Biochemist: The target is a Paracoccus protein of the "sensors of blue light using FAD" family.

Target sequence: MQLTRLVYASHHGGTSEEALRDIFDRSCSNNEKDGITGLLIAGEEDFLQLLEGGRTEVAECMMRIMKDDRHQRIRILLAGETGSRLFSEWSMRCMTTAQIRRKSRIATG

Starting nanobody, numbered sequentially along the chain: QVQLQESGGGLVQAGGSLRLSCAGSGRTSSILLTAWFRQAPGKEREFVSSIIFILGETVYRDSVKGRFTIARDNAANAVYLQMNSLKPEDTAVYYCAALLRGRTEDYWGQGTQVTVSS

In silico complex, binder last:
């Protein structure tokens, strides 16, 4: 069974909470369907994502990401084959950075 | 190439604390993330915590969140796992692993035993 792991960073330019929620929801849904596990982390202006799955499924996921205007200046940090998943507990663990979480607490405050 | 060495395991009573260290040598500047996993006898290895170097963000298994803290010491090329409020269920061999930029291999340490007595 061949697994691919891909890590990339991209720029989203400070997208809204609503848009982040939509990205997270679609990422979790699509990746669960496609047998992809990993992490999706949103910072103030950037994403970092780790994808683990079948070679074709990861490639198709990456193609969707490249067509999405909310992922600009994509940088591949790691791509290759692996023997096992590191993040198999989740279909996709989606989270925001501490900086965003602190700003949200202040805003709701 | 990176080599990882865990330390800091041992025997502790429930409610106690331990601090694990994952010391790296070699091409440590290429590490994207370091993660801790644990494996109890007869069970599958499970994720415990990770620190993602480029963002400085931490990820925790839900059952350890609030009790365990992962942190990086850049000067020492080491990652620490502070484990507080330990429970017998935390008994396992703890492994650190790293992913490197541009490499396909998972890099693993040899493991350190943590035993929590009731």
């Amino acid at each position: 069974m061949q697994l691919t792991r891909l890590v990339y960073a991209s720029h989203h330019g400070g997208t809204s909470e609503e848009a982040l929620r939509d990205i997270f929801d679609r990422s979790c849904s699509n990746n669960e369907k496609d047998g992809i596990t990993g992490l999706l982390i949103a910072g103030e202006e950037d994403f970092l994502q780790l994808l683990e799955g079948g070679r074709t499924e990861v490639a198709e996921c990456m193609m969707r990401i490249m067509k999405d205007d909310r992922h600009q200046r994509i940088r591949i940090l790691l791509a290759g084959e692996t023997g096992s998943r590191l993040f198999s507990e989740w279909s996709m663990r989606c989270m925001t950075t501490a900086q965003i979480r602190r700003k949200s607490r202040i805003a709701t405050g | 190439q990176v080599q990882l060495q865990e330390s800091g395991g041992g025997l502790v009573q429930a409610g106690g604390s331990l601090r694990l260290s994952c010391a790296g040598s070699g091409r440590t500047s290429s590490i994207l993330l370091t993660a801790w996993f644990r494996q109890a006898p007869g069970k599958e290895r499970e994720f415990v915590s990770s620190i993602i170097f480029i963002l400085g963000e931490t990820v925790y298994r839900d059952s350890v969140k609030g009790r365990f803290t992962i942190a990086r010491d850049n000067a020492a090329n080491a990652v620490y796992l502070q484990m507080n409020s330990l429970k017998p269920e935390d008994t396992a061999v703890y492994y650190c692993a790293a992913l490197l930029r541009g490499r396909t291999e998972d890099y693993w340490g040899q493991g350190t035993q943590v035993t929590v007595s009731s």

Structural biologist: All structures and binding effects discussed here are computed, not measured.

Biochemist: What does S50R, in the nanobody's CDR2, do?

Structural biologist: It is predicted to impair binding severely. Ser50 has no stable contact with the target, and with arginine the nanobody cannot be placed reliably. The long, charged side chain may simply lack room.

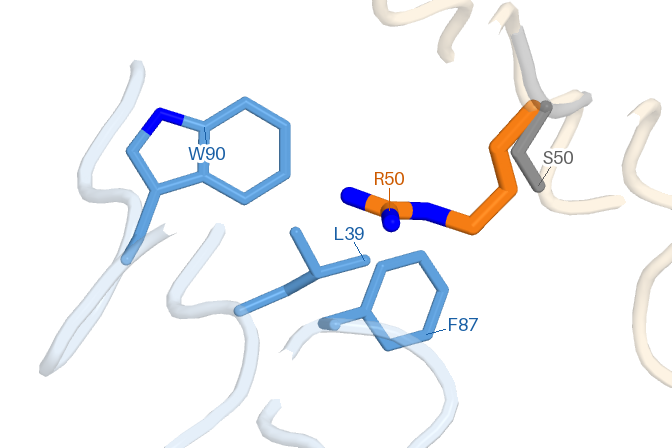
S50R overlaid on the earlier pose, with the old side chain gray, the new one orange and target Leu39, Phe87 and Trp90 blue. Only one of the repeated predictions is pictured each time, with dashes for its possible hydrogen bonds; some don't hold up in repeat predictions, and the text doesn't count them.

Biochemist: And R101P, in CDR3?

Structural biologist: That mutant ranks far lower. The binder's Arg101 only grazes target Leu77, yet proline leaves the binding mode uncertain. Proline restricts the backbone, so it may distort the loop.

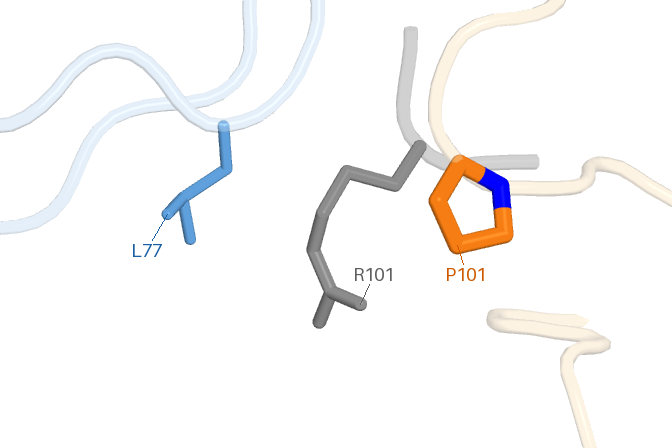
R101P beside target Leu77.

Biochemist: How about R101L with L33V in CDR1?

Structural biologist: The pair is predicted to be very damaging. Binder Leu33 rests against target Phe87, and shortening it while replacing Arg101 gives no dependable complex. Valine may fall short of the ring, but either mutation could be responsible.

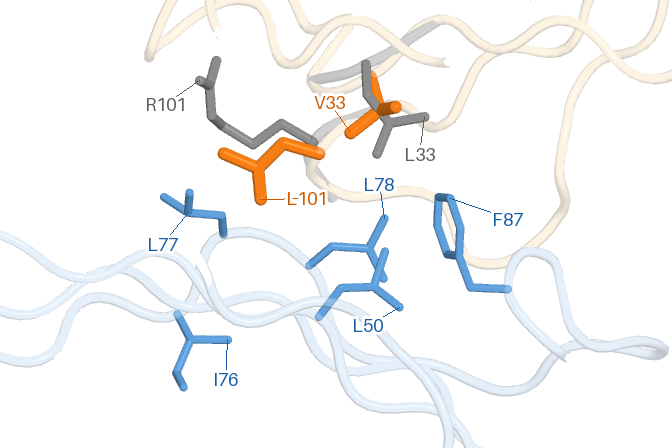
L33V and R101L overlaid on the earlier pose, near target Leu77, Leu78 and Phe87.

Biochemist: What about L32F and L33I, both in CDR1?

Structural biologist: Predicted binding is much weaker. Leu32 originally lies against target Leu77 and Leu78, and Leu33 against Phe87. The mutant has no clear placement despite staying hydrophobic, which suggests that shape matters here.

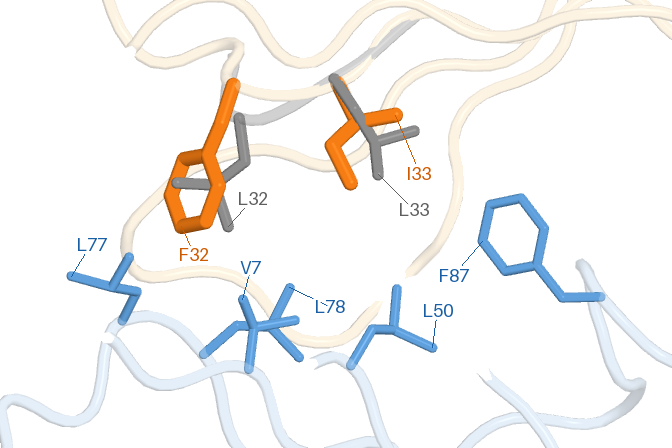
L32F and L33I overlaid on the earlier pose, near target Leu77, Leu78 and Phe87.

Biochemist: And V59F in CDR2, together with R101L?

Structural biologist: This ranks far below the starting design. Val59 lightly touches target Leu39, Trp90 and Met95, where a phenyl ring might be crowded. No trustworthy arrangement emerges, though, and R101L may share the blame.

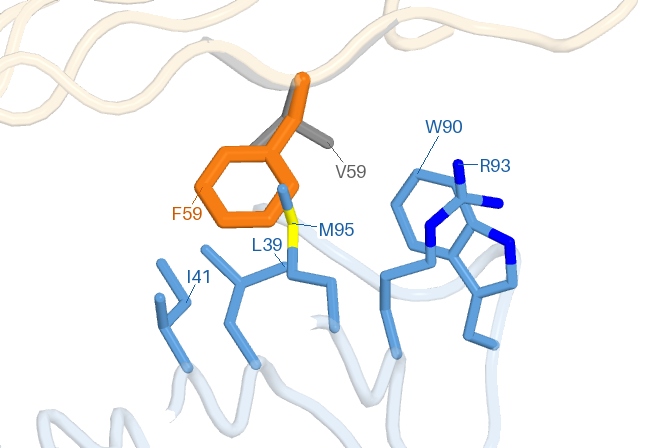
V59F overlaid on the earlier pose, near target Leu39, Trp90 and Met95.

Biochemist: What happens with E57K in CDR2 and T104G in CDR3?

Structural biologist: They are predicted to improve binding, and this mutant becomes the working design. Glu57 contacts target Thr97, hydrogen-bonds to the Ala98 backbone and forms a salt bridge with the target's Arg101. Lys57 trades these for packing against target Ile41. Gly104 gives up threonine's contact with target Gly80, but its backbone hydrogen-bonds to Arg5. Binder Leu99 also reaches target Leu78, and binder Gly102 gains a backbone hydrogen bond with Ala79. CDR3 may be better seated, although neither mutation can be credited alone.

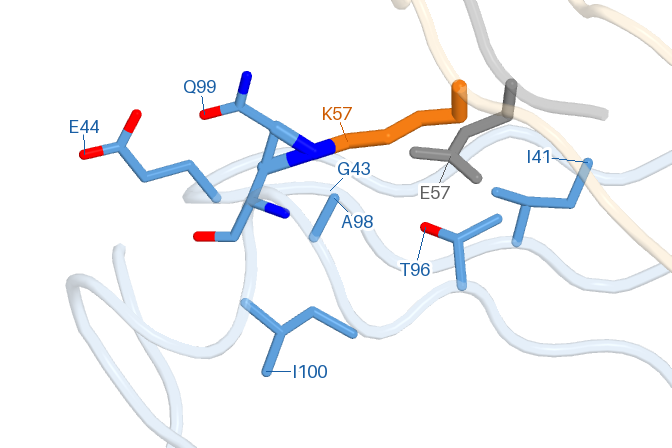
E57K with target Ile41, Gly43, Glu44 and Ala98.

Biochemist: From there, what do K57L and G104M do?

Structural biologist: They rank far lower. With no reliable complex, neither the packing on target Ile41 nor the hydrogen bond to Arg5 can be traced. Methionine may be too long for position 104, but its effect is not isolated.

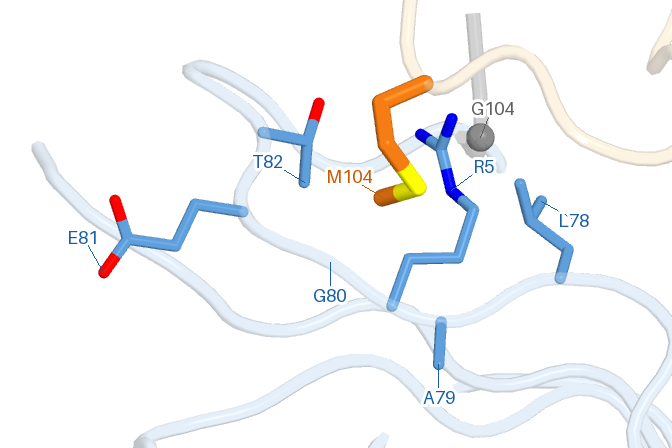
G104M near target Arg5 and Leu78 through Thr82.

Biochemist: And R103K with D106S, both in CDR3?

Structural biologist: That mutant is predicted to bind much more weakly. Lys103, like the arginine, only skims target Leu78 to Gly80, and it no longer reaches Glu81. Ser106 cannot keep aspartate's salt bridge to target Arg5, and the nanobody shifts. The lost charge pair seems the likelier cause.

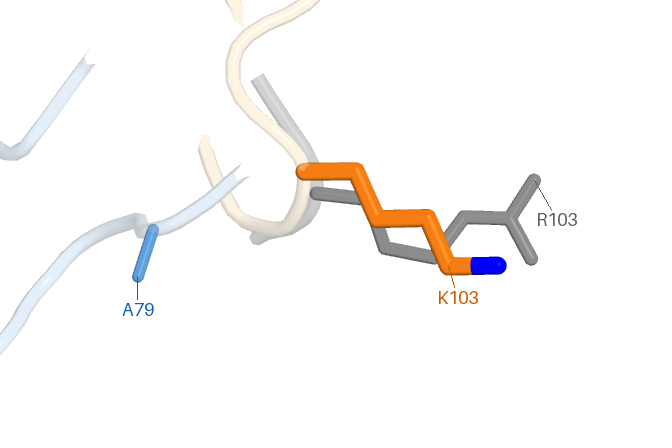
R103K beside target Ala79.

Biochemist: How does I54K in CDR2 fare with D106P?

Structural biologist: It ranks far below the working design. Ile54 brushes target Leu48 and Leu77, whereas lysine finds no lasting partner. Proline replaces the salt bridge with faint contacts to target Arg5 and Leu86. As the nanobody moves, its Glu105 picks up target Thr82 and Gly83. However, binder Leu32 leaves Val7, binder Arg61 loses its salt bridge to Glu89, and binder Gly102 loses its backbone bond to Leu77.

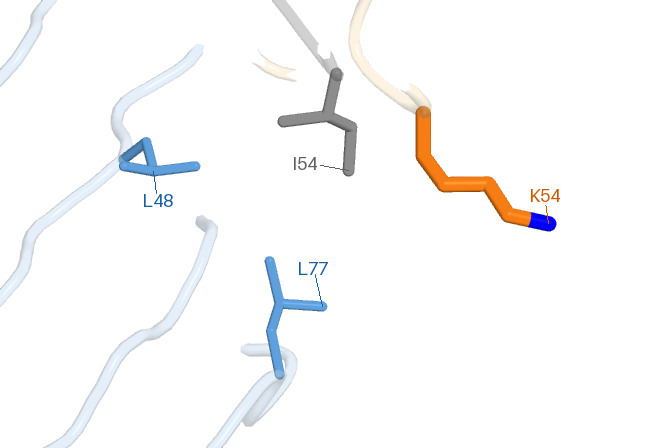
I54K near target Leu48 and Leu77.

Biochemist: What about I54F and D106T at the same positions?

Structural biologist: Together they are predicted to impair binding. Phe54 settles against target Ala9 and Leu48, while Thr106 holds target Arg5 by a hydrogen bond instead of a salt bridge. The added packing may not repay the missing charge.

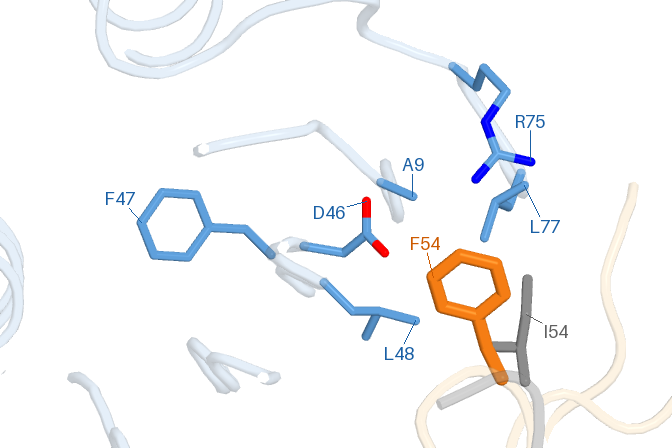
I54F with target Ala9, Leu48, Arg75 and Leu77.

Biochemist: And L55V in CDR2 with L99V in CDR3?

Structural biologist: The ranking drops sharply. Leu55 packs against target Ile41 and Leu48, which valine hardly reaches. Of Leu99's target partners, Arg5, Leu78 and Leu86, valine keeps only Leu86. The nanobody repositions, bringing its Ile54 onto Leu48 and its Asp106 to Thr82, but breaking the bond from Gly104 to Arg5. Leucine's reach appears to matter at one or both sites.

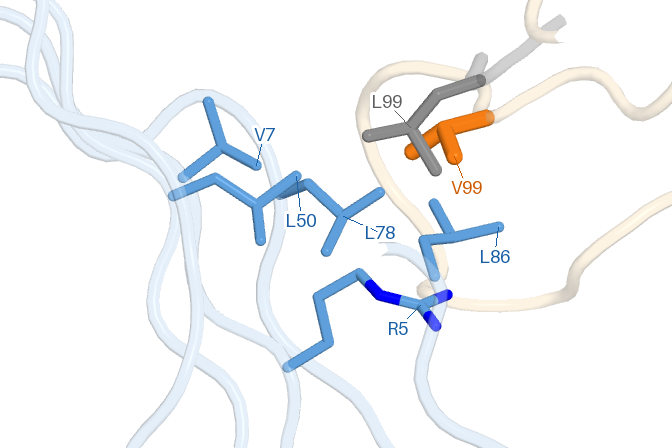
L99V with target Arg5, Leu78 and Leu86.

Biochemist: What do G102R and G104L do in CDR3?

Structural biologist: They are predicted to be highly damaging. Both glycines hydrogen-bond through their backbones, Gly102 to target Leu77 and Ala79, and Gly104 to Arg5. The mutant has no convincing fit, perhaps because long side chains obstruct that close approach.

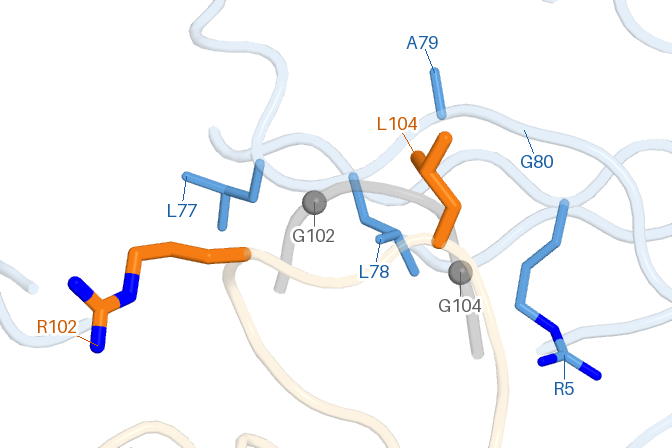
G102R and G104L near target Arg5 and Leu77 through Gly80.

Biochemist: How about I54W with D106E?

Structural biologist: This mutant is predicted to bind more tightly, and both mutations carry forward. Where isoleucine makes only glancing contacts, the broad tryptophan ring lies against target Ala9, Leu48, Arg75 and Leu77. Glu106 preserves the salt bridge to target Arg5, though Gly104 loses its bond there. Filling a largely hydrophobic patch while keeping the charge pair plausibly explains the gain.

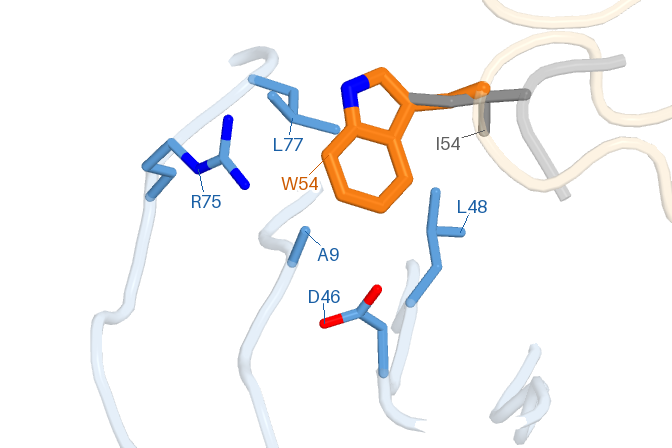
I54W with target Ala9, Leu48, Arg75 and Leu77.

Biochemist: And K57P with G104L?

Structural biologist: That ranks far lower. In the working design, Lys57 leans on target Ile41, and Gly104 just brushes Arg5 and Leu78. The mutant's placement is unresolved. Proline could strain CDR2, leucine could crowd CDR3, or both.

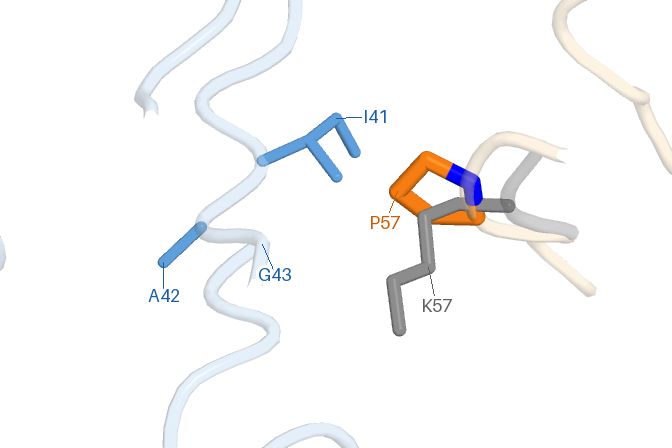
K57P overlaid on the earlier pose, near target Ile41, Ala42 and Gly43.

Biochemist: What is the effect of V59L and L99M?

Structural biologist: Binding is predicted to weaken greatly. Val59 sits against target Trp90, and Leu99 against Arg5 and Leu78. These conservative replacements yield no well-defined complex, and the contacts do not reveal why.

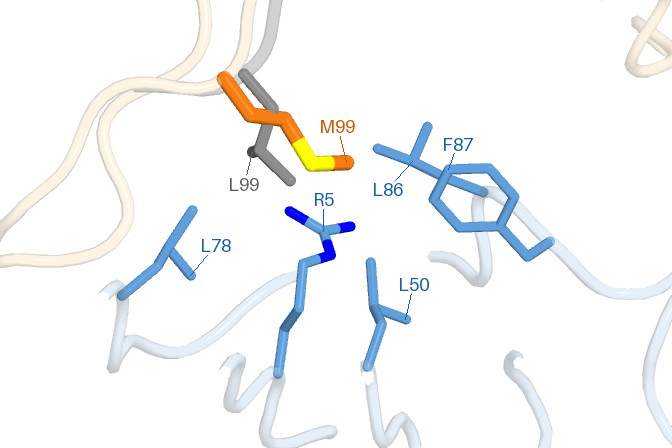
L99M with target Arg5, Leu78 and Leu86.

Biochemist: What about G104V alone?

Structural biologist: It is predicted to be advantageous and joins the working design. In place of glycine's faint contacts, valine packs against target Arg5, Ala79, Gly80 and Glu81 and restores the backbone hydrogen bond to Arg5. Binder Leu32 moves from target Val7 to Leu77. Binder Leu99 exchanges Arg5 and Leu78 for Leu86, which Glu106 now also contacts. A compact, branched, nonpolar side chain seems to suit this spot.

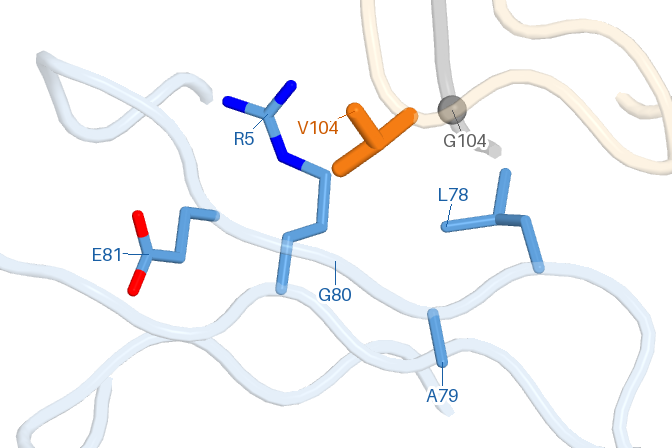
G104V with target Arg5 and Leu78 through Glu81.

Biochemist: And I52L in CDR2 with G102F?

Structural biologist: The pair ranks much lower. Leu52 still meets target Ile41 and Leu48, and Phe102 keeps the backbone bond to Leu77. Binder Leu55 loses its packing on Ile41, but that hardly explains so large a drop.

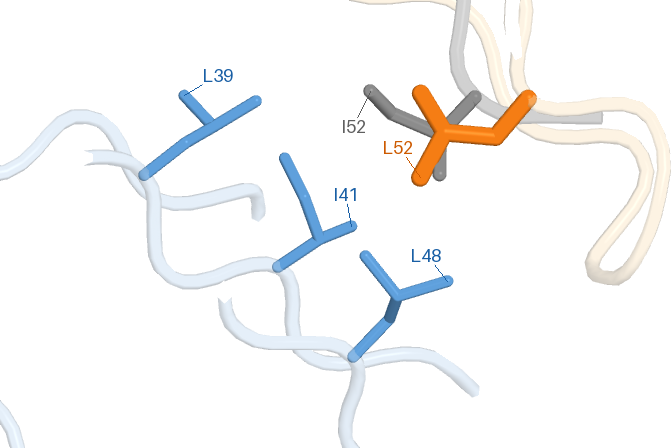
I52L with target Leu39, Ile41 and Leu48.

Biochemist: How do L32A and G102R fare?

Structural biologist: They are predicted to impair binding badly. Both positions engage target Leu77, Leu32 by packing and Gly102 through its backbone, and the mutant cannot be positioned with confidence. Alanine removes hydrophobic surface while arginine adds bulk and charge, and either could unsettle that region.

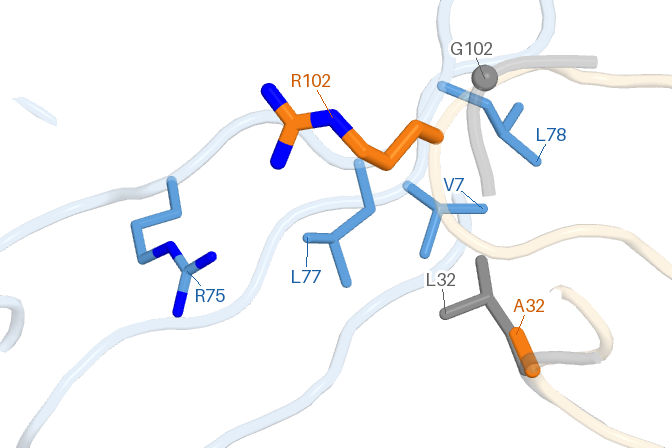
L32A and G102R overlaid on the earlier pose, near target Val7, Arg75, Leu77 and Leu78.

Biochemist: Which design ranks highest overall?

Structural biologist: The one carrying I54W, E57K, T104V and D106E, with position 104 reached by way of glycine. It ranks far above the start, and its interface is predicted with confidence.

Final sequence: QVQLQESGGGLVQAGGSLRLSCAGSGRTSSILLTAWFRQAPGKEREFVSSIIFWLGKTVYRDSVKGRFTIARDNAANAVYLQMNSLKPEDTAVYYCAALLRGRVEEYWGQGTQVTVSS

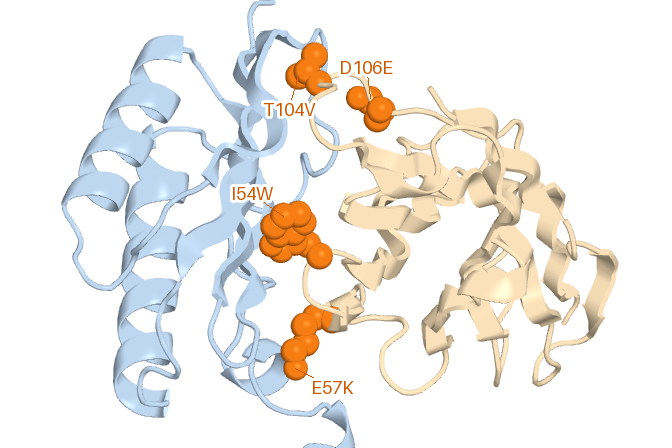
The final complex, with the target pale blue, the binder pale orange and side chains that differ from the start as orange spheres.

Biochemist: So what does this target want from a binder?

Structural biologist: The predictions favor closely fitted hydrophobic cover for its strands. In CDR2, that means a large aromatic at 54 against target Ala9, Leu48 and Leu77, with binder Ile52, Leu55, Val59 and the long Lys57 side chain gathered around Ile41. Binder Leu32 also covers Leu77, while Leu99 and framework Phe37, Phe47 and Trp108 meet the target loop bearing Leu86, Phe87 and Trp90.

They also favor an acidic residue at 106 for target Arg5, a compact valine at 104 beside it, Gly102 pairing its backbone with target Leu77, and Arg61 opposite target Glu89.

They argue against arginine at 50 and proline at 101. With less certainty, because those mutations come in pairs, they disfavor removing the charge at 106, putting long side chains at 102 or 104, and shortening or reshaping the leucines at 32, 33, 55 and 99.